# Editing a minibinder against a DUF2604 domain

The binder covered a patch of strands and adjoining loops on a DUF2604 domain-containing protein from the Terrabacteria group. Two helices of the 82-residue minibinder lay against this surface.

Target sequence: MSNQKETITIVVNGRPVEVDANSNAPLKSLIGRALEESGNAGQPKENWELRDAKGDLLDLDRKISDFGFGVGITLFLNLKAGVGGNS

Starting binder: SVYYEPTVTVLGSTSHMEFLAENILLAAGQGLEMVIRDVKILKRVAPEVDIEITKRTKDVVEVRIEKDGNIIDIKIIKREAN

The two are predicted to dock like this:
């Protein structure tokens, strides 16, 4: 396992940003960076959840390296409140 | 002021399709071009689901999400509050 940084695409409420990840850090370390990069830094990190492309919730306390992400991985950072669809 | 009004029509869905639709709806709050960018990403990361932009004008974007006979149609209209 390498300590090298990786670039991860994070789609924050539908807005894609790229963040550099420290593979030895917990996954939750990406949230603050992604919120800053997407202009959402005013929102508390506790209100957000991180999911993979299948929509499965990711454990924020696990190390990034432990997920085995491939090059070019895209993750999804969304507010926990449900999306209000218009009908 | 400008806002974006989504309308969603569902003929069957999976949880994966609903997740993709929610992501598109979140992008819609930020504008029609953000929806276009987001669909391109979603097509790349979810190739097992058929996602297509079925209409694109200056004021409207329509997206169809389809898999195994299930369909979610999303229509996003740019509107002005007067």
């Amino acid at each position: 396992m390498s300590n090298q940084k990786e670039t991860i695409t994070i789609v924050v409420n539908g807005r894609p940003v790229e963040v550099d990840a420290n593979s030895n850090a917990p996954l939750k370390s990406l949230i603050g960076r992604a919120l800053e990069e997407s202009g959402n830094a005013g929102q508390p990190k506790e209100n957000w959840e991180l999911r993979d492309a299948k929509g499965d919730l990711l454990d924020l306390d696990r190390k990034i390296s432990d997920f085995g992400f491939g090059v070019g991985i895209t993750l999804f950072l969304n507010l926990k409140a449900g999306v209000g669809g218009n009908s | 002021s400008v806002y974006y009004e989504p309308t969603v029509t569902v003929l069957g869905s999976t949880s994966h399709m609903e997740f993709l639709a929610e992501n598109i709806l979140l992008a819609a709050g930020q504008g029609l071009e953000m929806v276009i960018r987001d669909v391109k990403i979603l097509k790349r990361v979810a190739p097992e689901v058929d996602i297509e932009i079925t209409k694109r004008t200056k004021d409207v974007v329509e997206v169809r999400i389809e898999k195994d006979g299930n369909i979610i149609d999303i229509k996003i209209i740019k509107r002005e509050a007067n």

All structures, and every gain, loss or tie described here, were computational estimates rather than measurements. Each variant was made from the best design so far, called the reference, and compared with it.

## 1. P6H/E48D

The binder's Pro6, in its first strand, had no steady target contact, while its loop residue Glu48 formed a salt bridge with target Lys54. The interaction made by P6H/E48D was predicted to keep roughly the strength of the reference, which stayed in place. Neither new residue touched the target consistently, suggesting that the bridge contributed little.

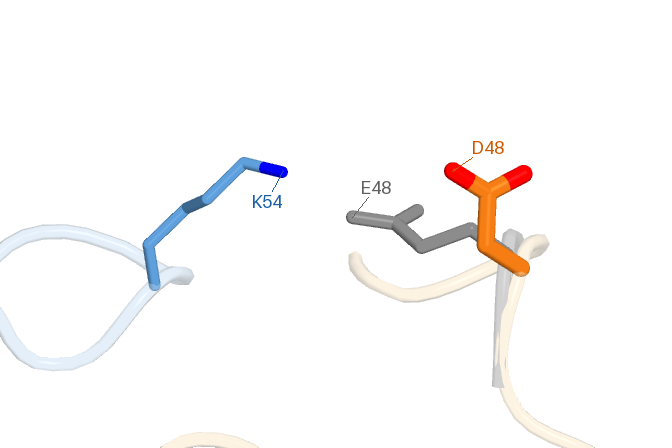
E48D beside target Lys54, with the old side chain gray, the new one orange and target residues blue. Only one of the repeated predictions is pictured each time, with dashes for its possible hydrogen bonds; the text goes by what most predictions agree on, which may be fewer bonds.

## 2. E5A

Glu5, also in the binder's first strand, had no lasting target contact. The E5A variant was essentially no different from the reference in predicted binding and was not kept. Alanine likewise stayed clear of the interface.

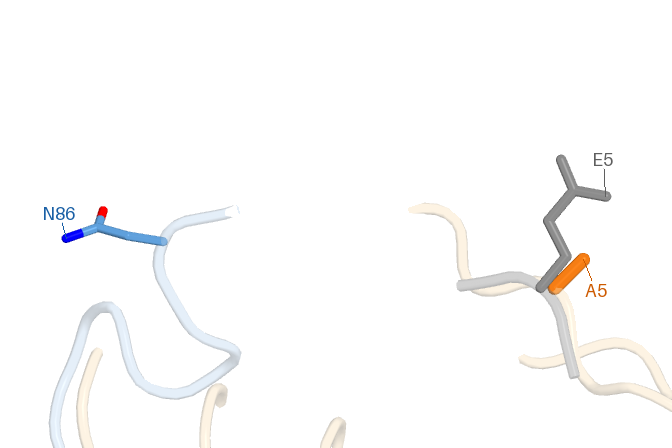
E5A, shown with target Asn86.

## 3. N23Q

Asn23, in the binder's first helix, rested against target Phe76. After N23Q, the binder was predicted to hold the target more tightly, and it became the reference. Gln23 retained that contact and hydrogen-bonded to target Asn78, while binder Arg37 met target Pro16. Glutamine may have fitted better than asparagine, though the hydrogen bond was not necessarily the reason.

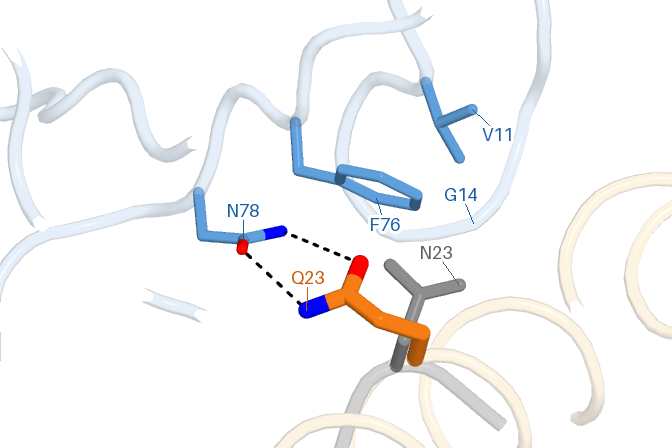
N23Q with target Phe76 and Asn78.

## 4. Q23N/M34V

The binder's Gln23 touched target Phe76 and Asn78, and Met34, in the second helix, lay against target Arg15. Q23N/M34V greatly weakened predicted binding and was discarded. Asn23 lost the bond to Asn78, the shorter Val34 made no steady contact, and binder Gln30 lost its hydrogen bond to Arg15. Undoing the earlier gain probably explained part of the drop, and Val34 may have added to it.

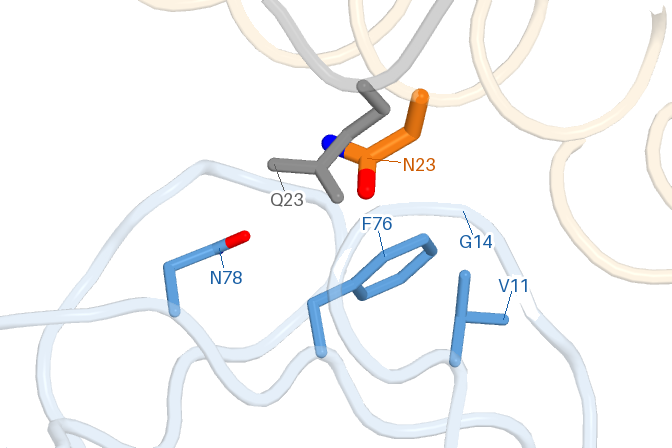
Q23N with target Phe76 and Asn78.

## 5. F19Y/E48D

Phe19, in the binder's first helix, nestled among target Arg51, Ala53, Lys54, Gly55 and Phe76, while Glu48 paired with Lys54. Put simply, F19Y/E48D made the modelled binder stick far less tightly, and it was dropped. Tyr19 kept the ring's contacts and hydrogen-bonded to the backbone of target Asp52, while Asp48 lost the bridge. Since E48D had been tolerated in variant 1, tyrosine was the likelier cause, perhaps because its hydroxyl was costly to bury.

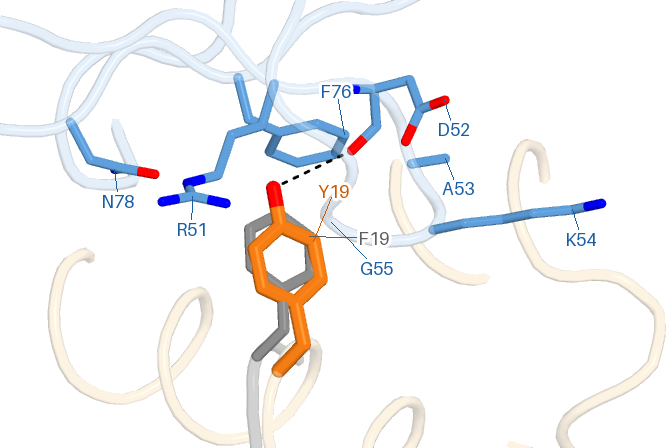
F19Y among target Arg51 to Gly55 and Phe76.

## 6. V45A

Val45, in the binder's second helix, touched target Ala53, Thr74 and Phe76. With V45A, the computed interaction gained strength, making this the new reference. Ala45 retained only Thr74, which binder Ile41 now also reached, and Phe19 lost contact with target Lys54. The contacts did not explain the gain, though a smaller side chain may have eased crowding.

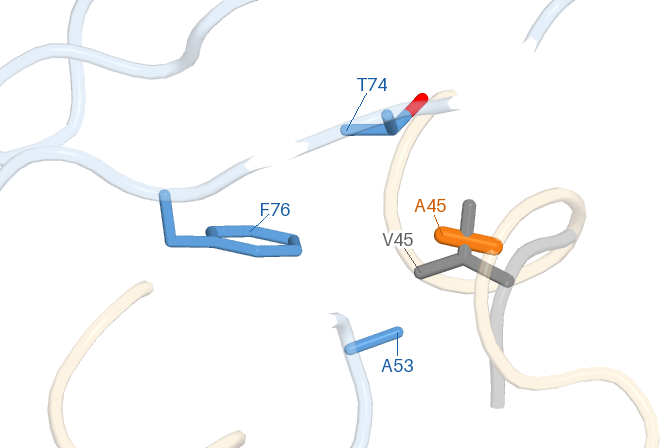
V45A with target Ala53, Thr74 and Phe76.

## 7. D38P

Asp38, in the binder's second helix, only grazed target Val11 and Gly14. The D38P variant was predicted to be a much weaker binder and was set aside. It could not be placed reliably on the target. Proline lacks the backbone NH needed for helical hydrogen bonding and probably distorted the helix.

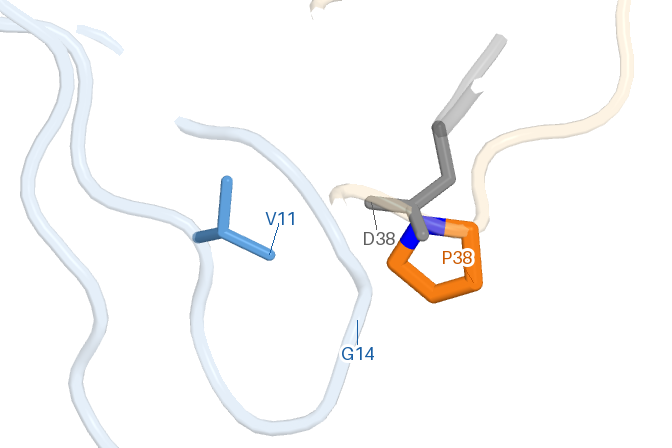
D38P near target Val11 and Gly14.

## 8. L42V

Leu42, in the same binder helix, leaned on target Phe76. After L42V, the binder was expected to hold on far more loosely, so the reference stood. No dependable binding arrangement emerged. Valine, shorter and less suited to helices, may have failed to reach the aromatic ring.

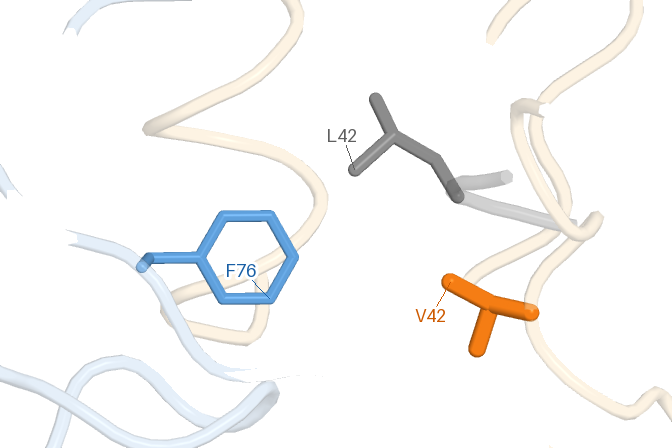
L42V overlaid on the reference's pose, beside target Phe76.

## 9. H16S/Q23G

In the binder's first helix, His16 hydrogen-bonded to the backbone of target Ala53 and touched Lys54, while Gln23 met target Phe76 and Asn78. H16S/Q23G sharply weakened computed binding and was not retained. The binder's placement became uncertain. Both edits shortened contacting side chains, and glycine can loosen a helix, so either could have been responsible.

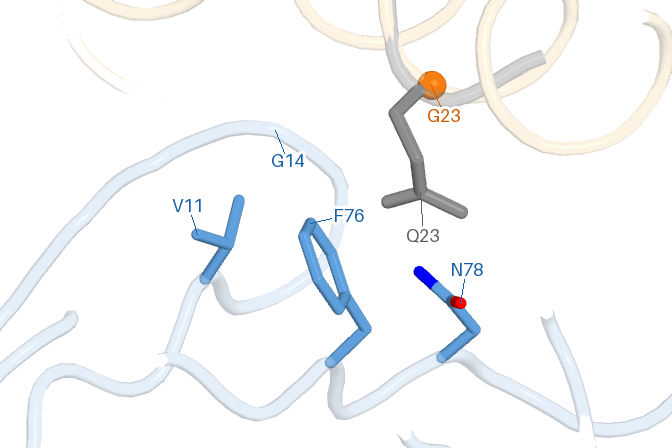
Q23G overlaid on the reference's pose, near target Phe76 and Asn78.

## 10. H16Q/D38M

The binder's His16 engaged target Ala53 and Lys54, while Asp38 skimmed target Val11 and Gly14. H16Q/D38M made the binder stick more tightly in the prediction, and it became the reference. Gln16 preserved histidine's contacts, and Met38 settled against target Val11, Gly14 and Pro16. Binder Gln30 moved its backbone hydrogen bond from target Asn13 to Gly14, and Met34 shifted from target Arg15 to Pro16. Covering this nonpolar patch with methionine plausibly helped, but neither edit was tested alone.

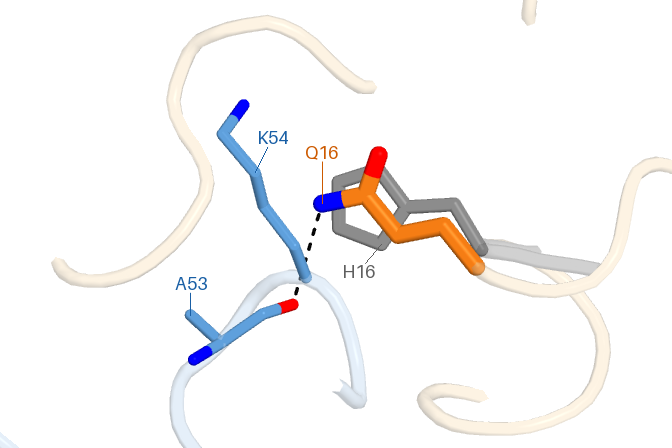
H16Q with target Ala53 and Lys54.

## 11. F19L/R37N

The binder's Phe19 contacted target Arg51, Ala53, Gly55 and Phe76, and Arg37, in the second helix, lay on target Pro16. The interaction made by F19L/R37N lost predicted strength, leaving the reference unchanged. Leu19 reached only Phe76, Asn37 hardly met Pro16, and binder Gln30 and Met34 also lost packing. Reduced coverage at either edited site could have explained the decline.

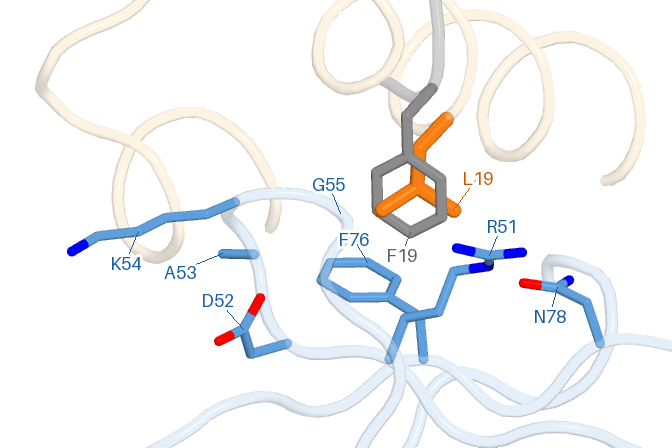
F19L with target Arg51, Ala53, Gly55 and Phe76.

## 12. F19T

The binder's Phe19 spanned target Arg51, Ala53, Gly55 and Phe76. The F19T variant was a far weaker binder by prediction and was discarded. Thr19 merely brushed Gly55, and binder Gln30 lost its packing against target Arg15. This small, polar side chain probably left the ring's space unfilled.

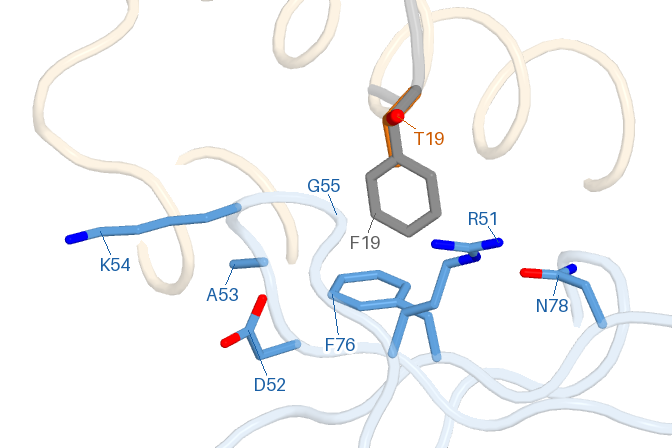
F19T with target Arg51, Gly55 and Phe76.

## 13. F19K

This edit replaced the same binder ring between target Arg51 and Phe76. After F19K, the modelled binder held on much more loosely, and the reference was retained. Lys19 touched target Arg51 and Gly55 but missed Ala53 and Phe76. Its positive charge sat close to that of Arg51, so repulsion likely compounded the lost packing.

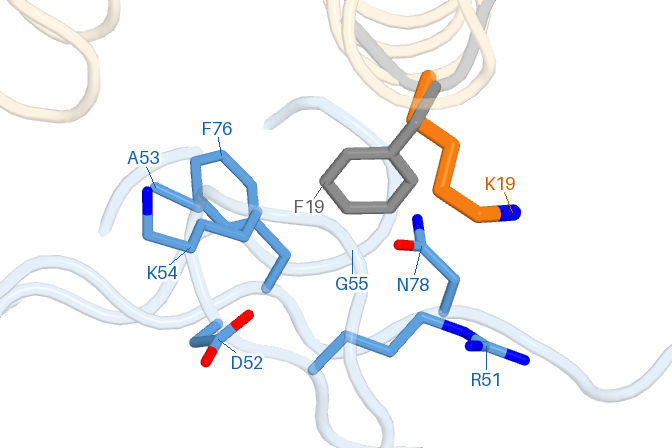
F19K with target Arg51, Gly55 and Phe76.

## 14. A27E/A45L

Ala27, in the binder's first helix, lightly touched target Gly14, and Ala45 now only skimmed target Ala53, Thr74 and Phe76. A27E/A45L greatly weakened expected binding and was dropped. Glu27 pressed against Gly14 and Leu45 against Thr74 and Phe76, but binder Gln30 lost its hydrogen bond and packing, and Met34 left target Pro16. Either larger residue may have pushed the binder out of position.

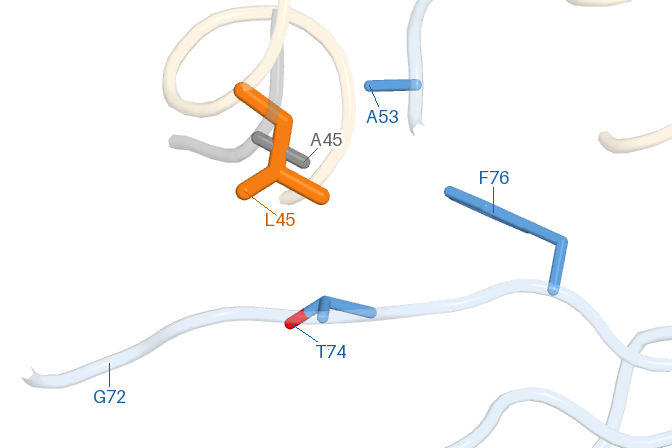
A45L with target Ala53, Thr74 and Phe76.

## 15. Q30D

Gln30, in the binder's first helix, hydrogen-bonded to the backbone of target Gly14 and lay against Arg15. Q30D left the binder predicted to stick about as before, and it was not adopted. Asp30 formed a salt bridge with Arg15, which apparently compensated for the lost contacts.

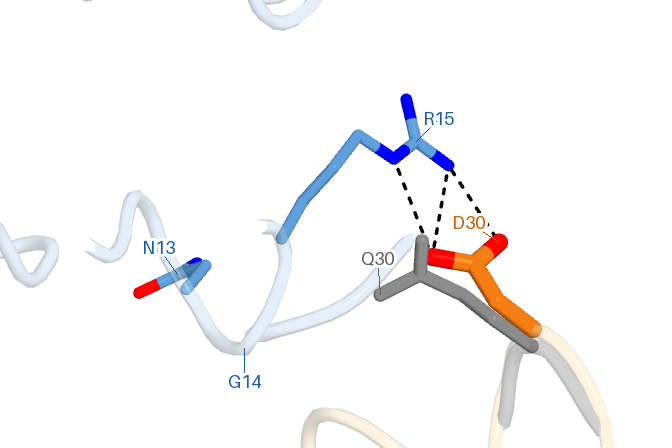
Q30D with target Gly14 and Arg15.

## 16. Q23T

The binder's Gln23 touched target Phe76 and hydrogen-bonded to Asn78. With Q23T, the computed interaction kept about the same strength, and the reference stayed. Thr23 retained only the Phe76 contact, suggesting that fit against the ring mattered more than the hydrogen bond.

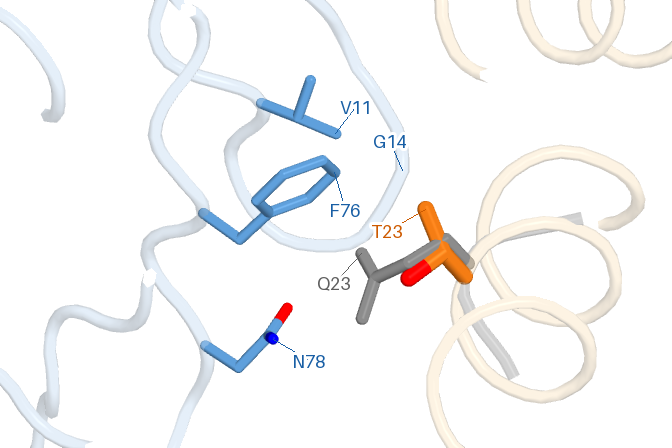
Q23T with target Phe76 and Asn78.

## Final design and the target's preferences

The best design was variant 10, carrying H16Q/N23Q/D38M/V45A. It was predicted to bind far better than the starting binder, with a confidently modelled interface.

Final binder: SVYYEPTVTVLGSTSQMEFLAEQILLAAGQGLEMVIRMVKILKRAAPEVDIEITKRTKDVVEVRIEKDGNIIDIKIIKREAN

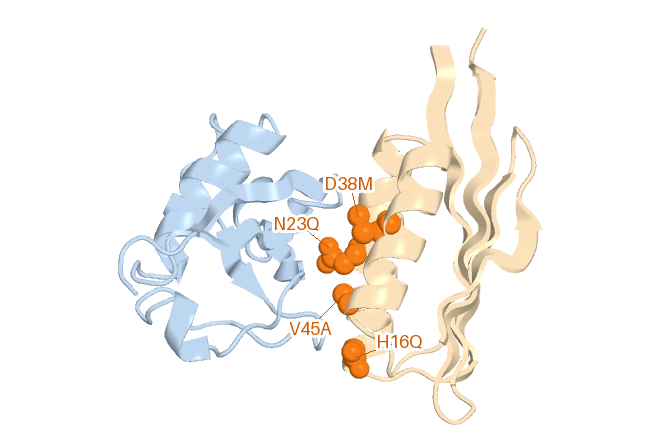
The final complex, with the target pale blue, the binder pale orange and side chains that differ from the start as orange spheres.

The predictions favored close packing around target Phe76, with phenylalanine at binder position 19, leucine at 42, glutamine or threonine at 23, and a small alanine at 45. They also favored covering target Val11, Gly14 and Pro16, where the binder placed Met38 alongside Met34, Arg37 and Ile41, although these contributions were not isolated.

Polar contacts appeared more flexible. Histidine or glutamine at binder position 16 bonded to the target's Ala53 backbone, glutamine or aspartate at 30 suited target Arg15, and the salt bridge from 48 seemed dispensable. The predictions argued against small or positively charged residues at 19, proline at 38 and valine at 42. Less certainly, because the edits were paired, they disfavored tyrosine or leucine at 19 and added bulk at 27 and 45.